# Fitting a minibinder to the loops of a UPF0225 protein

A surface made mostly of loops poses an awkward chemical problem. On the actinomycete UPF0225 protein AUL38_09865, the site considered here mixes prolines, alanines and a phenylalanine with charged arginine and aspartate side chains. A binder has to cover the nonpolar patches while leaving the polar groups beside them with either water or a suitable partner.

Target sequence: MSSSDLDATIPCPCGLGSPYAACCGPIHDGRPAPTASQLMRSRYSAFALGLSDYLLRSWHASTRPSELELDADTRWLRLIIESAEHGGPFDAAGTVTFAAIGRTPEGRFEQRERSRFVREGGNWFYVDGDEPQA

Starting minibinder, 77 residues: KKLKKLEYVVQVTKEQLEAFLKNPDEYATLVFWYIHGNSDDEELRRVYRRNAPFSYEYKKYEENGRYYLEFYFYYYN

Folding the sequences together gives this model.
């Protein structure tokens, strides 16, 4: 399902309170994310909407998997951005720590990650992530 | 259609200023979308949604040992 097939009035899955077309939609359609946090939100929305091509395009080439199969049994419910370090419009790197709440047939679960981002050629890219420290 | 002007001043480090000067169009584009994508103003968020084309000018200056970029964006809403 491409972003052009979506109702412009749906709430953006990333949870900022704006419609998709005024939030992550333009980024999915090629607009550069201005910050690492905005790229993170756009990737969360892409996971929620099944936009695997976007996820691969926004993945840094050094760490990008050769293929990406999204879990059809996962429904993403909520994104909570916990913190960000650097990653602003004039930065070349940044990190974003978040919690994502999802549901599978086995029940509700939470995934936390500290994700690293780099900006190259005017675009932010996801590099990798690990479990945030306590 | 009505021509709009938006001013935006940001403090930068010396290193960030030097990076900007090497590729000003790239950074100005990020700043423009940052301003419009993060606005509470529905008109500015509509500009963001429409992917409105823009032109810009900038001034750089130093005040009290700090560096600044002052942007002037021009676009139709």
């Amino acid at each position: 399902m491409s972003s052009s097939d979506l109702d412009a009035t749906i709430p953006c899955p990333c949870g900022l309170g704006s419609p998709y077309a005024a939030c992550c939609g333009p980024i999915h359609d090629g607009r550069p994310a201005p910050t690492a946090s905005q790229l993170m939100r756009s990737r969360y929305s892409a996971f929620a909407l099944g936009l695997s091509d976007y996820l691969l395009r926004s993945w840094h080439a050094s760490t990008r998997p050769s293929e990406l199969e999204l879990d059809a049994d996962t429904r993403w419910l909520r994104l909570i951005i916990e913190s960000a370090e650097h990653g602003g419009p004039f930065d070349a790197a940044g990190t974003v720590t978040f919690a994502a709440i999802g549901r599978t047939p086995e029940g509700r679960f939470e995934q936390r990650e500290r994700s690293r981002f780099v900006r190259e050629g005017g675009n932010w890219f996801y590099v990798d992530g690990d479990e945030p420290q306590a | 259609k009505k021509l709009k002007k938006l001013e935006y001043v940001v403090q930068v480090t010396k290193e960030q200023l030097e990076a900007f000067l090497k590729n000003p169009d790239e950074y100005a584009t990020l700043v423009f979308w940052y301003i419009h994508g993060n606005s509470d103003d529905e008109e500015l968020r509509r500009v963001y949604r429409r992917n409105a084309p823009f032109s810009y000018e900038y001034k750089k200056y130093e005040e009290n040992g700090r560096y600044y970029l002052e942007f002037y964006f021009y676009y139709y809403n």

In the starting design, binder strands 1 and 3 and helices 1 and 2 gathered around target F90. Helix 2 also ran past target R31 and P34, while helix 3 lay against target A21, A22 and P26. Each swap changed a binder residue in the best design so far. All structures and effects on binding were computed, not measured.

## 1. F71W

Swapping F71 in strand 3 for tryptophan was predicted to destabilize the complex severely. The phenylalanine had rested against target F90. With tryptophan, the binder could not be placed reliably, so its new contacts were unknown. The larger indole ring may have been too much for the space around target F90. The binder kept F71.

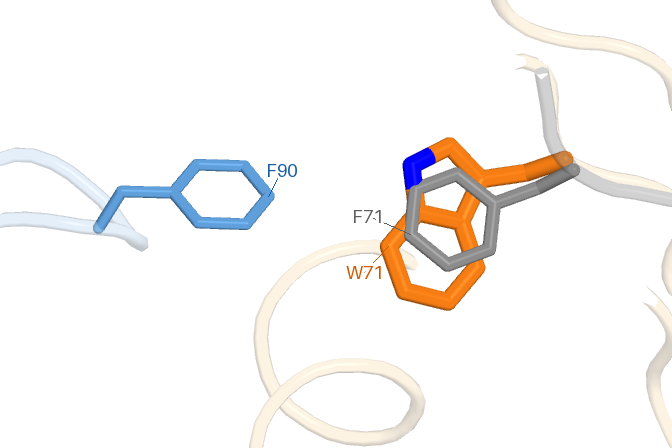
F71W near target F90, with the variant laid onto the earlier pose, the old side chain in gray, the new one in orange and the target in blue. Here and below, any dashes link polar atoms that lie close in one sampled model; a bond that most other predictions lack is treated as absent in the text.

## 2. V10T

The modelled interface improved with V10T in strand 1, and this became the best design so far. Both side chains touched target F90. Threonine retains valine's compact, branched shape but replaces a methyl group with a hydroxyl.

Elsewhere, binder Y27 reached target P89 and binder W33 reached target P32. Binder E26 lost its contact with target G122, including a hydrogen bond, and binder Y48 lost its hydrogen bond to the backbone of target C23. The benefit may have come from this wider readjustment, since position 10 itself gained no partner.

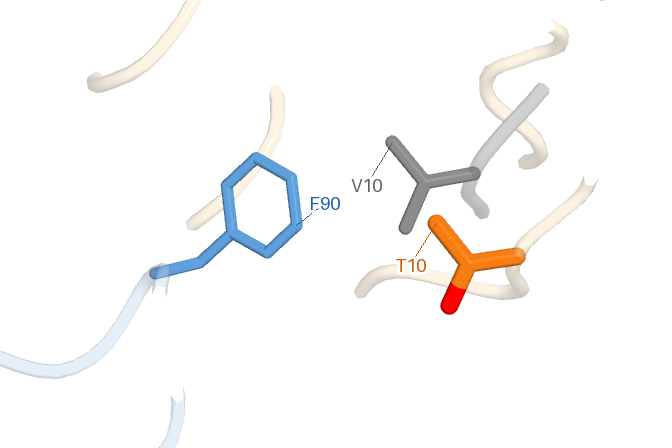
V10T beside target F90.

## 3. N38G

With N38G in helix 2, the modelled interface deteriorated. Asparagine had touched target L16, whereas glycine, in a shifted pose, only grazed target S37 and the target stretch from I81 to A84. Binder Y27 also parted from target P89, and binder R49 from target A22. Glycine has no side chain and tends to loosen helices, which could explain the movement. N38 stayed.

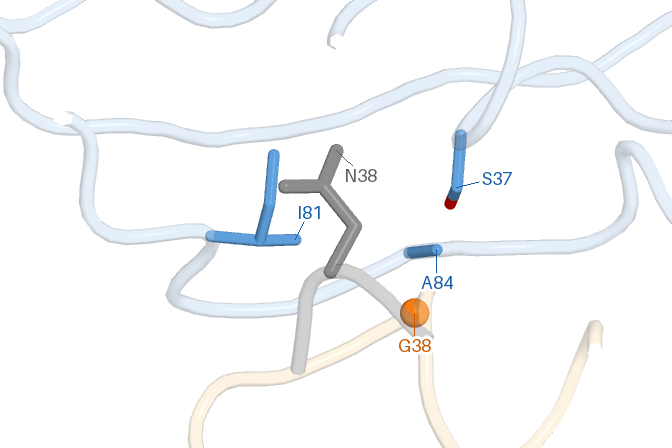
N38G with target S37, I81 and A84, the old binder laid onto the new pose.

## 4. L30M

L30M, also in helix 2, left the modelled interface about as good as before. Leucine lay against target P34, and the longer, more flexible methionine extended to target P32 as well. Binder W33 picked up target P34, while binder N38 lost target L16. Either hydrophobic side chain appeared to suit this proline-rich patch, and L30 was retained.

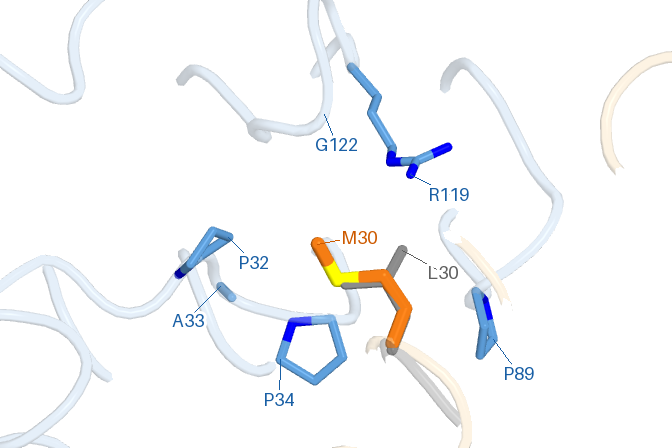
L30M among target P32, A33, P34, P89, R119 and G122.

## 5. V12L

V12L in strand 1 was predicted to stabilize the complex, and it joined V10T in the best design so far. Target F90 was the partner both before and after, so the contacts alone did not explain the gain. Leucine reaches one carbon farther than valine and may have filled the space beside the ring more snugly.

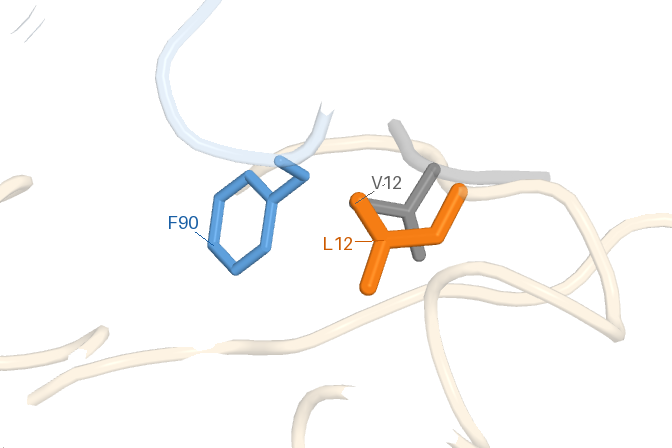
V12L next to target F90.

## 6. T10Y

The modelled interface deteriorated sharply with T10Y in strand 1. Tyrosine still met target F90, and binder Y48 even regained its hydrogen bond to the backbone of target C23. No lost contact accounted for the result. Since valine and threonine both fared much better, the likeliest inference was that a large ring crowded this position. T10 remained.

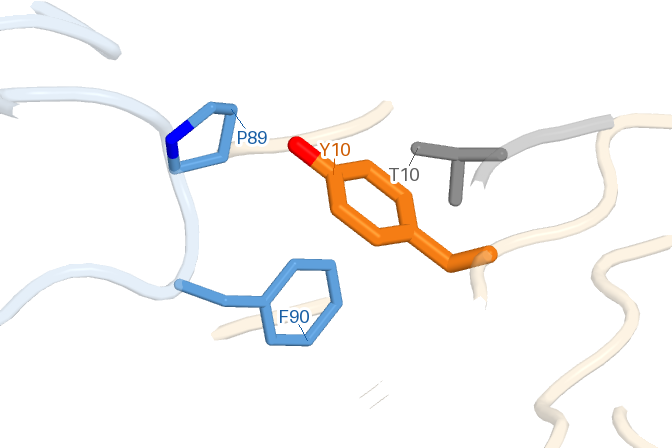
T10Y with target P89 and F90.

## 7. Y27L

Replacing Y27 in helix 2 with leucine was predicted to destabilize the complex. Tyrosine had spanned target P89, F90 and R119 and formed a hydrogen bond with that arginine. Leucine, shorter and without a hydroxyl, touched only target F90. A new hydrogen bond between binder N38 and target Q38 apparently did not make up for the lost coverage, and the swap was dropped.

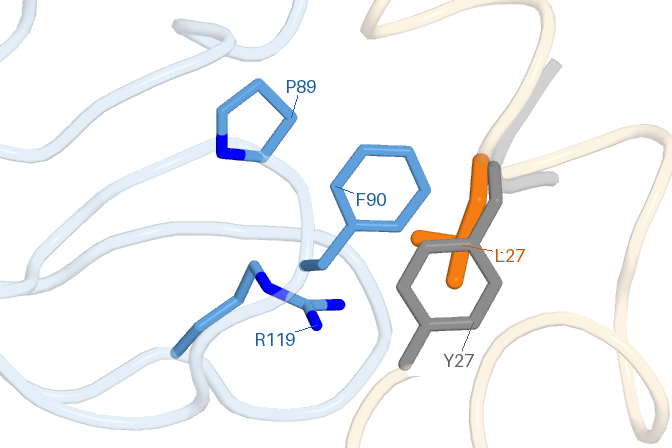
Y27L beside target P89, F90 and R119.

## 8. R49Y

R49Y in helix 3 made the modelled interface deteriorate. Arginine had lain along target A21 and A22. Tyrosine contacted target A22 and P26 instead, and its backbone formed a hydrogen bond to target R31, but neighbouring binder Y48 lost touch with target A22. A rigid ring here may have competed with that neighbour for room. The swap was not carried forward.

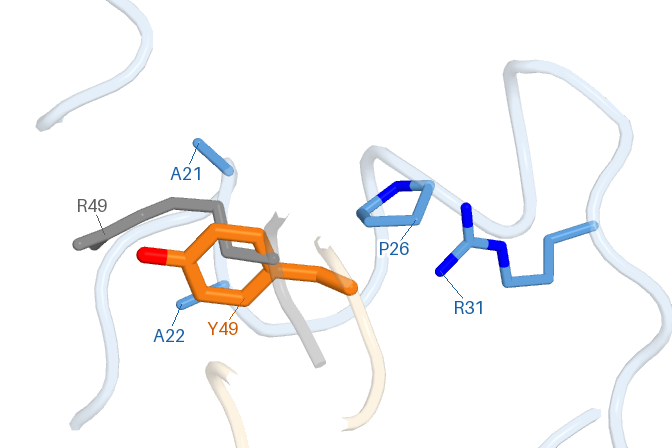
R49Y with target A21, A22, P26 and R31.

## 9. W33D

A large destabilization of the complex was predicted for W33D in helix 2. Tryptophan had covered target R31 and P32, whereas aspartate made only glancing contact with target R31 and P34. Binder N38 gained a contact with target Q38.

An indole offers a broad face to both arginine and proline. A short acidic side chain probably could not replace that surface, even with a positive charge nearby. W33 was kept.

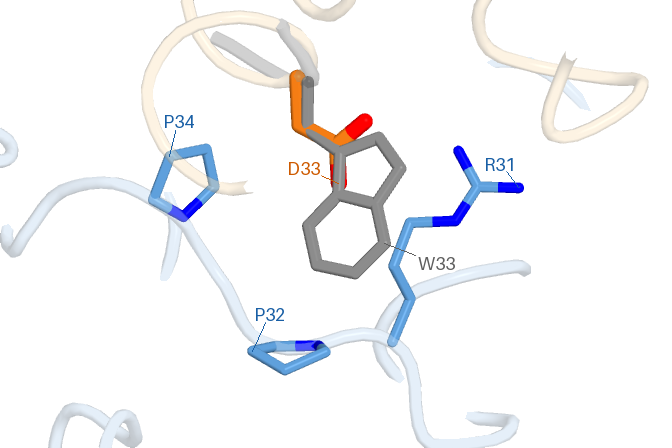
W33D near target R31, P32 and P34.

## 10. R49A

Trimming R49 in helix 3 to alanine improved the modelled interface. Alanine kept the contact with target A22 and gave up the one with target A21. With alanine ahead of arginine and tyrosine behind it, the position seemed to favor a small side chain, perhaps because a methyl group suits a helix and leaves its neighbours room. The best design so far now carried V10T+V12L+R49A.

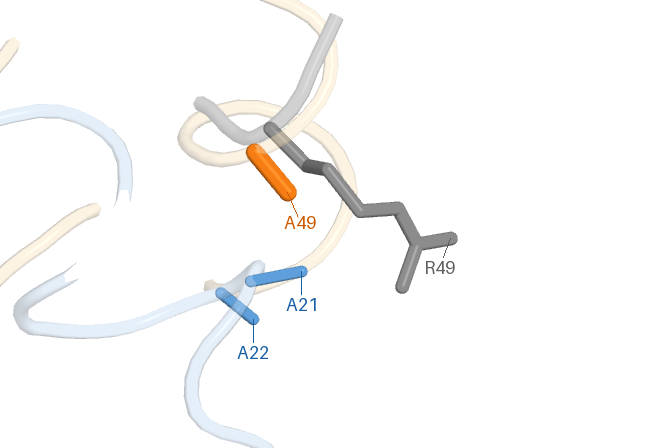
R49A opposite target A21 and A22.

## 11. R45V

R45V, a turn earlier in helix 3, was predicted to destabilize the complex. Arginine had formed a hydrogen bond with target S18, which valine exchanged for nonpolar contact with target A22. The polar link was plausibly worth more than the added packing, and R45 stayed.

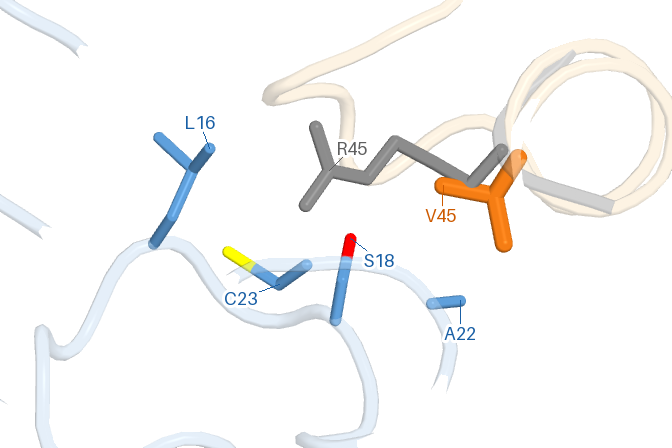
R45V among target L16, S18, A22 and C23.

## 12. Q16E

With Q16E in helix 1, the modelled interface deteriorated greatly. Glutamine had leaned on target F90 and made hydrogen bonds to that residue's backbone and to target D91. Glutamate preserved the packing but lost those bonds and placed a negative charge close to target D91. The two side chains are nearly identical in shape, so the missing amide donor and charge repulsion were the probable causes. Q16 was retained.

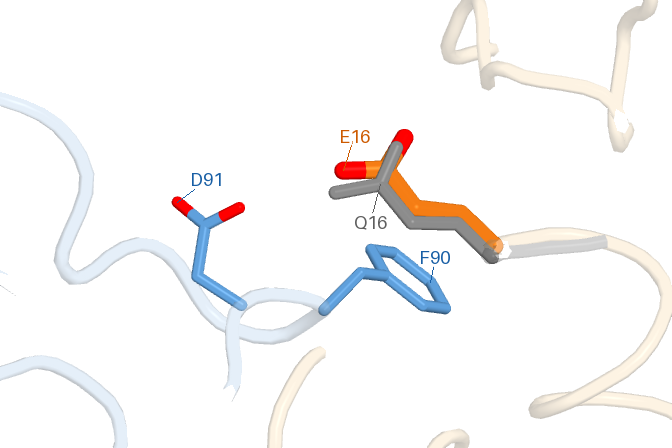
Q16E beside target F90 and D91.

## 13. Y48F

Removing the hydroxyl of Y48 in helix 3, through Y48F, was predicted to destabilize the complex. Phenylalanine still lay against target P26 and R31, and its backbone kept the hydrogen bond to target R31, but contact with target A22 disappeared. The hydroxyl had no hydrogen bond to the target in the best design so far, so its value may have been extra reach. The binder kept Y48.

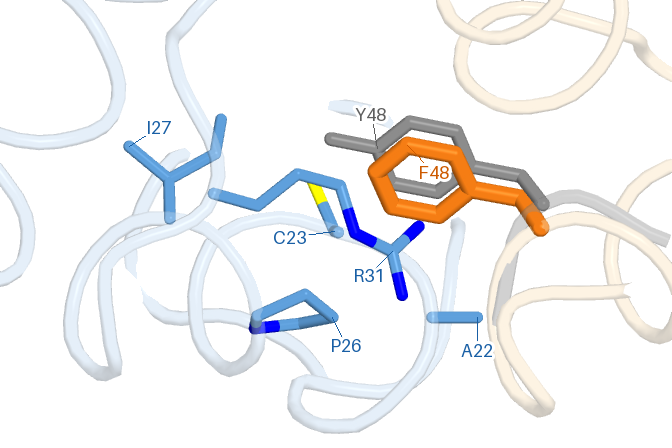
Y48F with target A22, C23, P26, I27 and R31.

## 14. N51D

The predicted stability of the complex was essentially unchanged by N51D, in the loop after helix 3. Aspartate touched target R31 as asparagine had, without forming a salt bridge, and binder L30 lost contact with target P34. The similar size and polarity of the two side chains may have made them interchangeable. N51 remained in place.

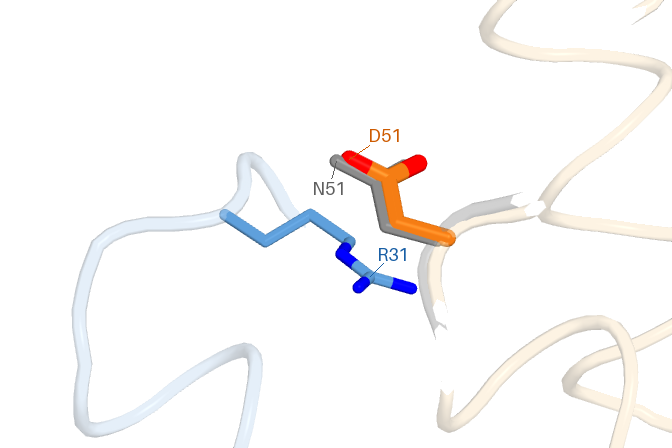
N51D next to target R31.

## 15. R45L

The modelled interface deteriorated when R45 in helix 3 became leucine. Like valine, leucine met target A22 and forfeited the hydrogen bond to target S18. Leucine is well suited to helices, so the shared result pointed more toward the lost polar contact than toward helix stability. The swap was discarded.

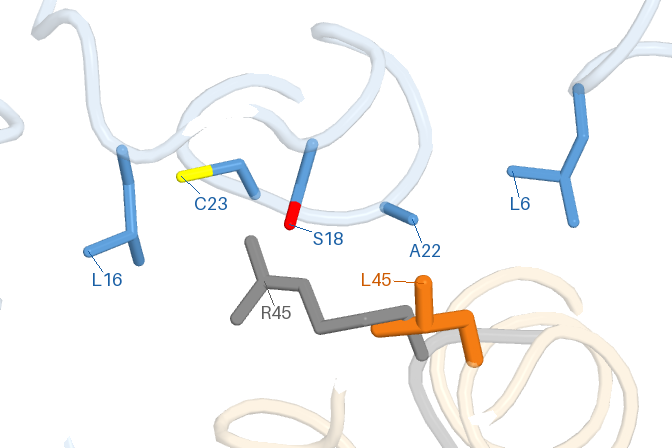
R45L among target L6, L16, S18, A22 and C23.

## 16. N51L

N51L was predicted to destabilize the complex strongly. This loop position touched target R31 before and after, leaving no clear explanation in the contacts. Leucine branches much as asparagine and aspartate do, but lacks their polar atoms, which may have mattered beside a charged arginine or for the shape of the loop. N51 was kept.

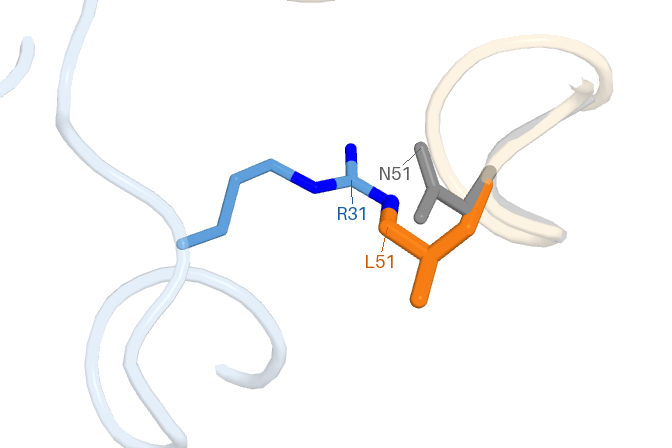
N51L beside target R31.

## 17. N51E

At the same loop position, N51E caused the modelled interface to deteriorate steeply. Glutamate maintained contact with target R31 and added a salt bridge to it, so the contacts did not account for the loss. Because aspartate had been tolerated, the extra length was a likelier cause than the charge. This swap was also set aside.

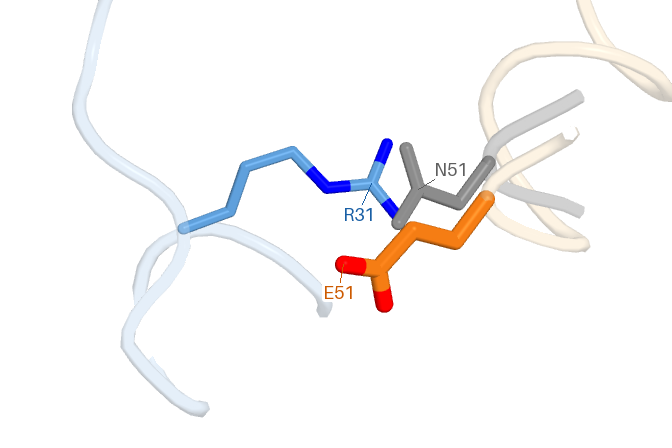
N51E with target R31.

## What this target wants from a binder

The best design overall was V10T+V12L+R49A. Its interface was predicted with confidence and was greatly improved over that of the start.

Final sequence: KKLKKLEYVTQLTKEQLEAFLKNPDEYATLVFWYIHGNSDDEELRRVYARNAPFSYEYKKYEENGRYYLEFYFYYYN

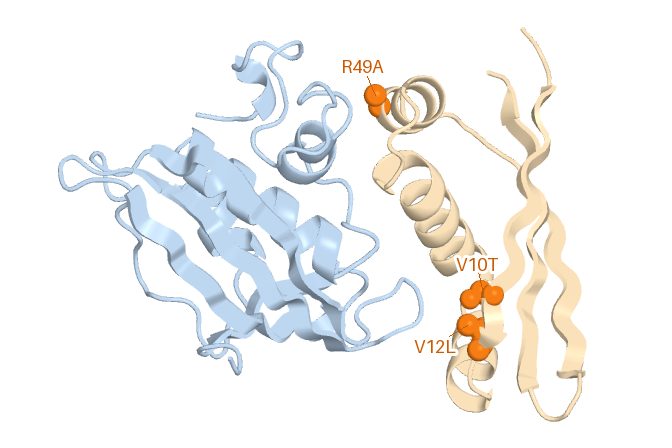
The final complex, with the target in pale blue, the binder in pale orange and the side chains of V10T+V12L+R49A as orange spheres.

The predictions favored a closely fitted, mostly hydrophobic pocket around target F90, built from binder T10, L12, Q16, F20, Y27, V31, L69 and F71. Size preferences were local: leucine surpassed valine at position 12, while tyrosine at 10 and tryptophan at 71 were heavily penalized. Binder position 16 favored a neutral amide able to donate a hydrogen bond to target D91.

Along the target's prolines and R31, the predictions favored broad aromatic side chains at binder W33, Y48 and Y27. The last of these covered target P89 and F90 in the final model, though no longer target R119. Binder position 30 accepted leucine or methionine. Binder Y34 lay over target P34, T35 and P89, and binder E26 formed a salt bridge with target R119, but neither was varied.

Elsewhere on the binder, the predictions favored asparagine over glycine at 38, an arginine reaching target S18 at 45, a small residue at 49 and a short polar one at 51. They argued against enlarging side chains at 10 and 71, placing an acid beside target D91, trading the hydrogen bond at 45 for hydrophobic contact, and adding negative charge near target R31 at the expense of side-chain fit.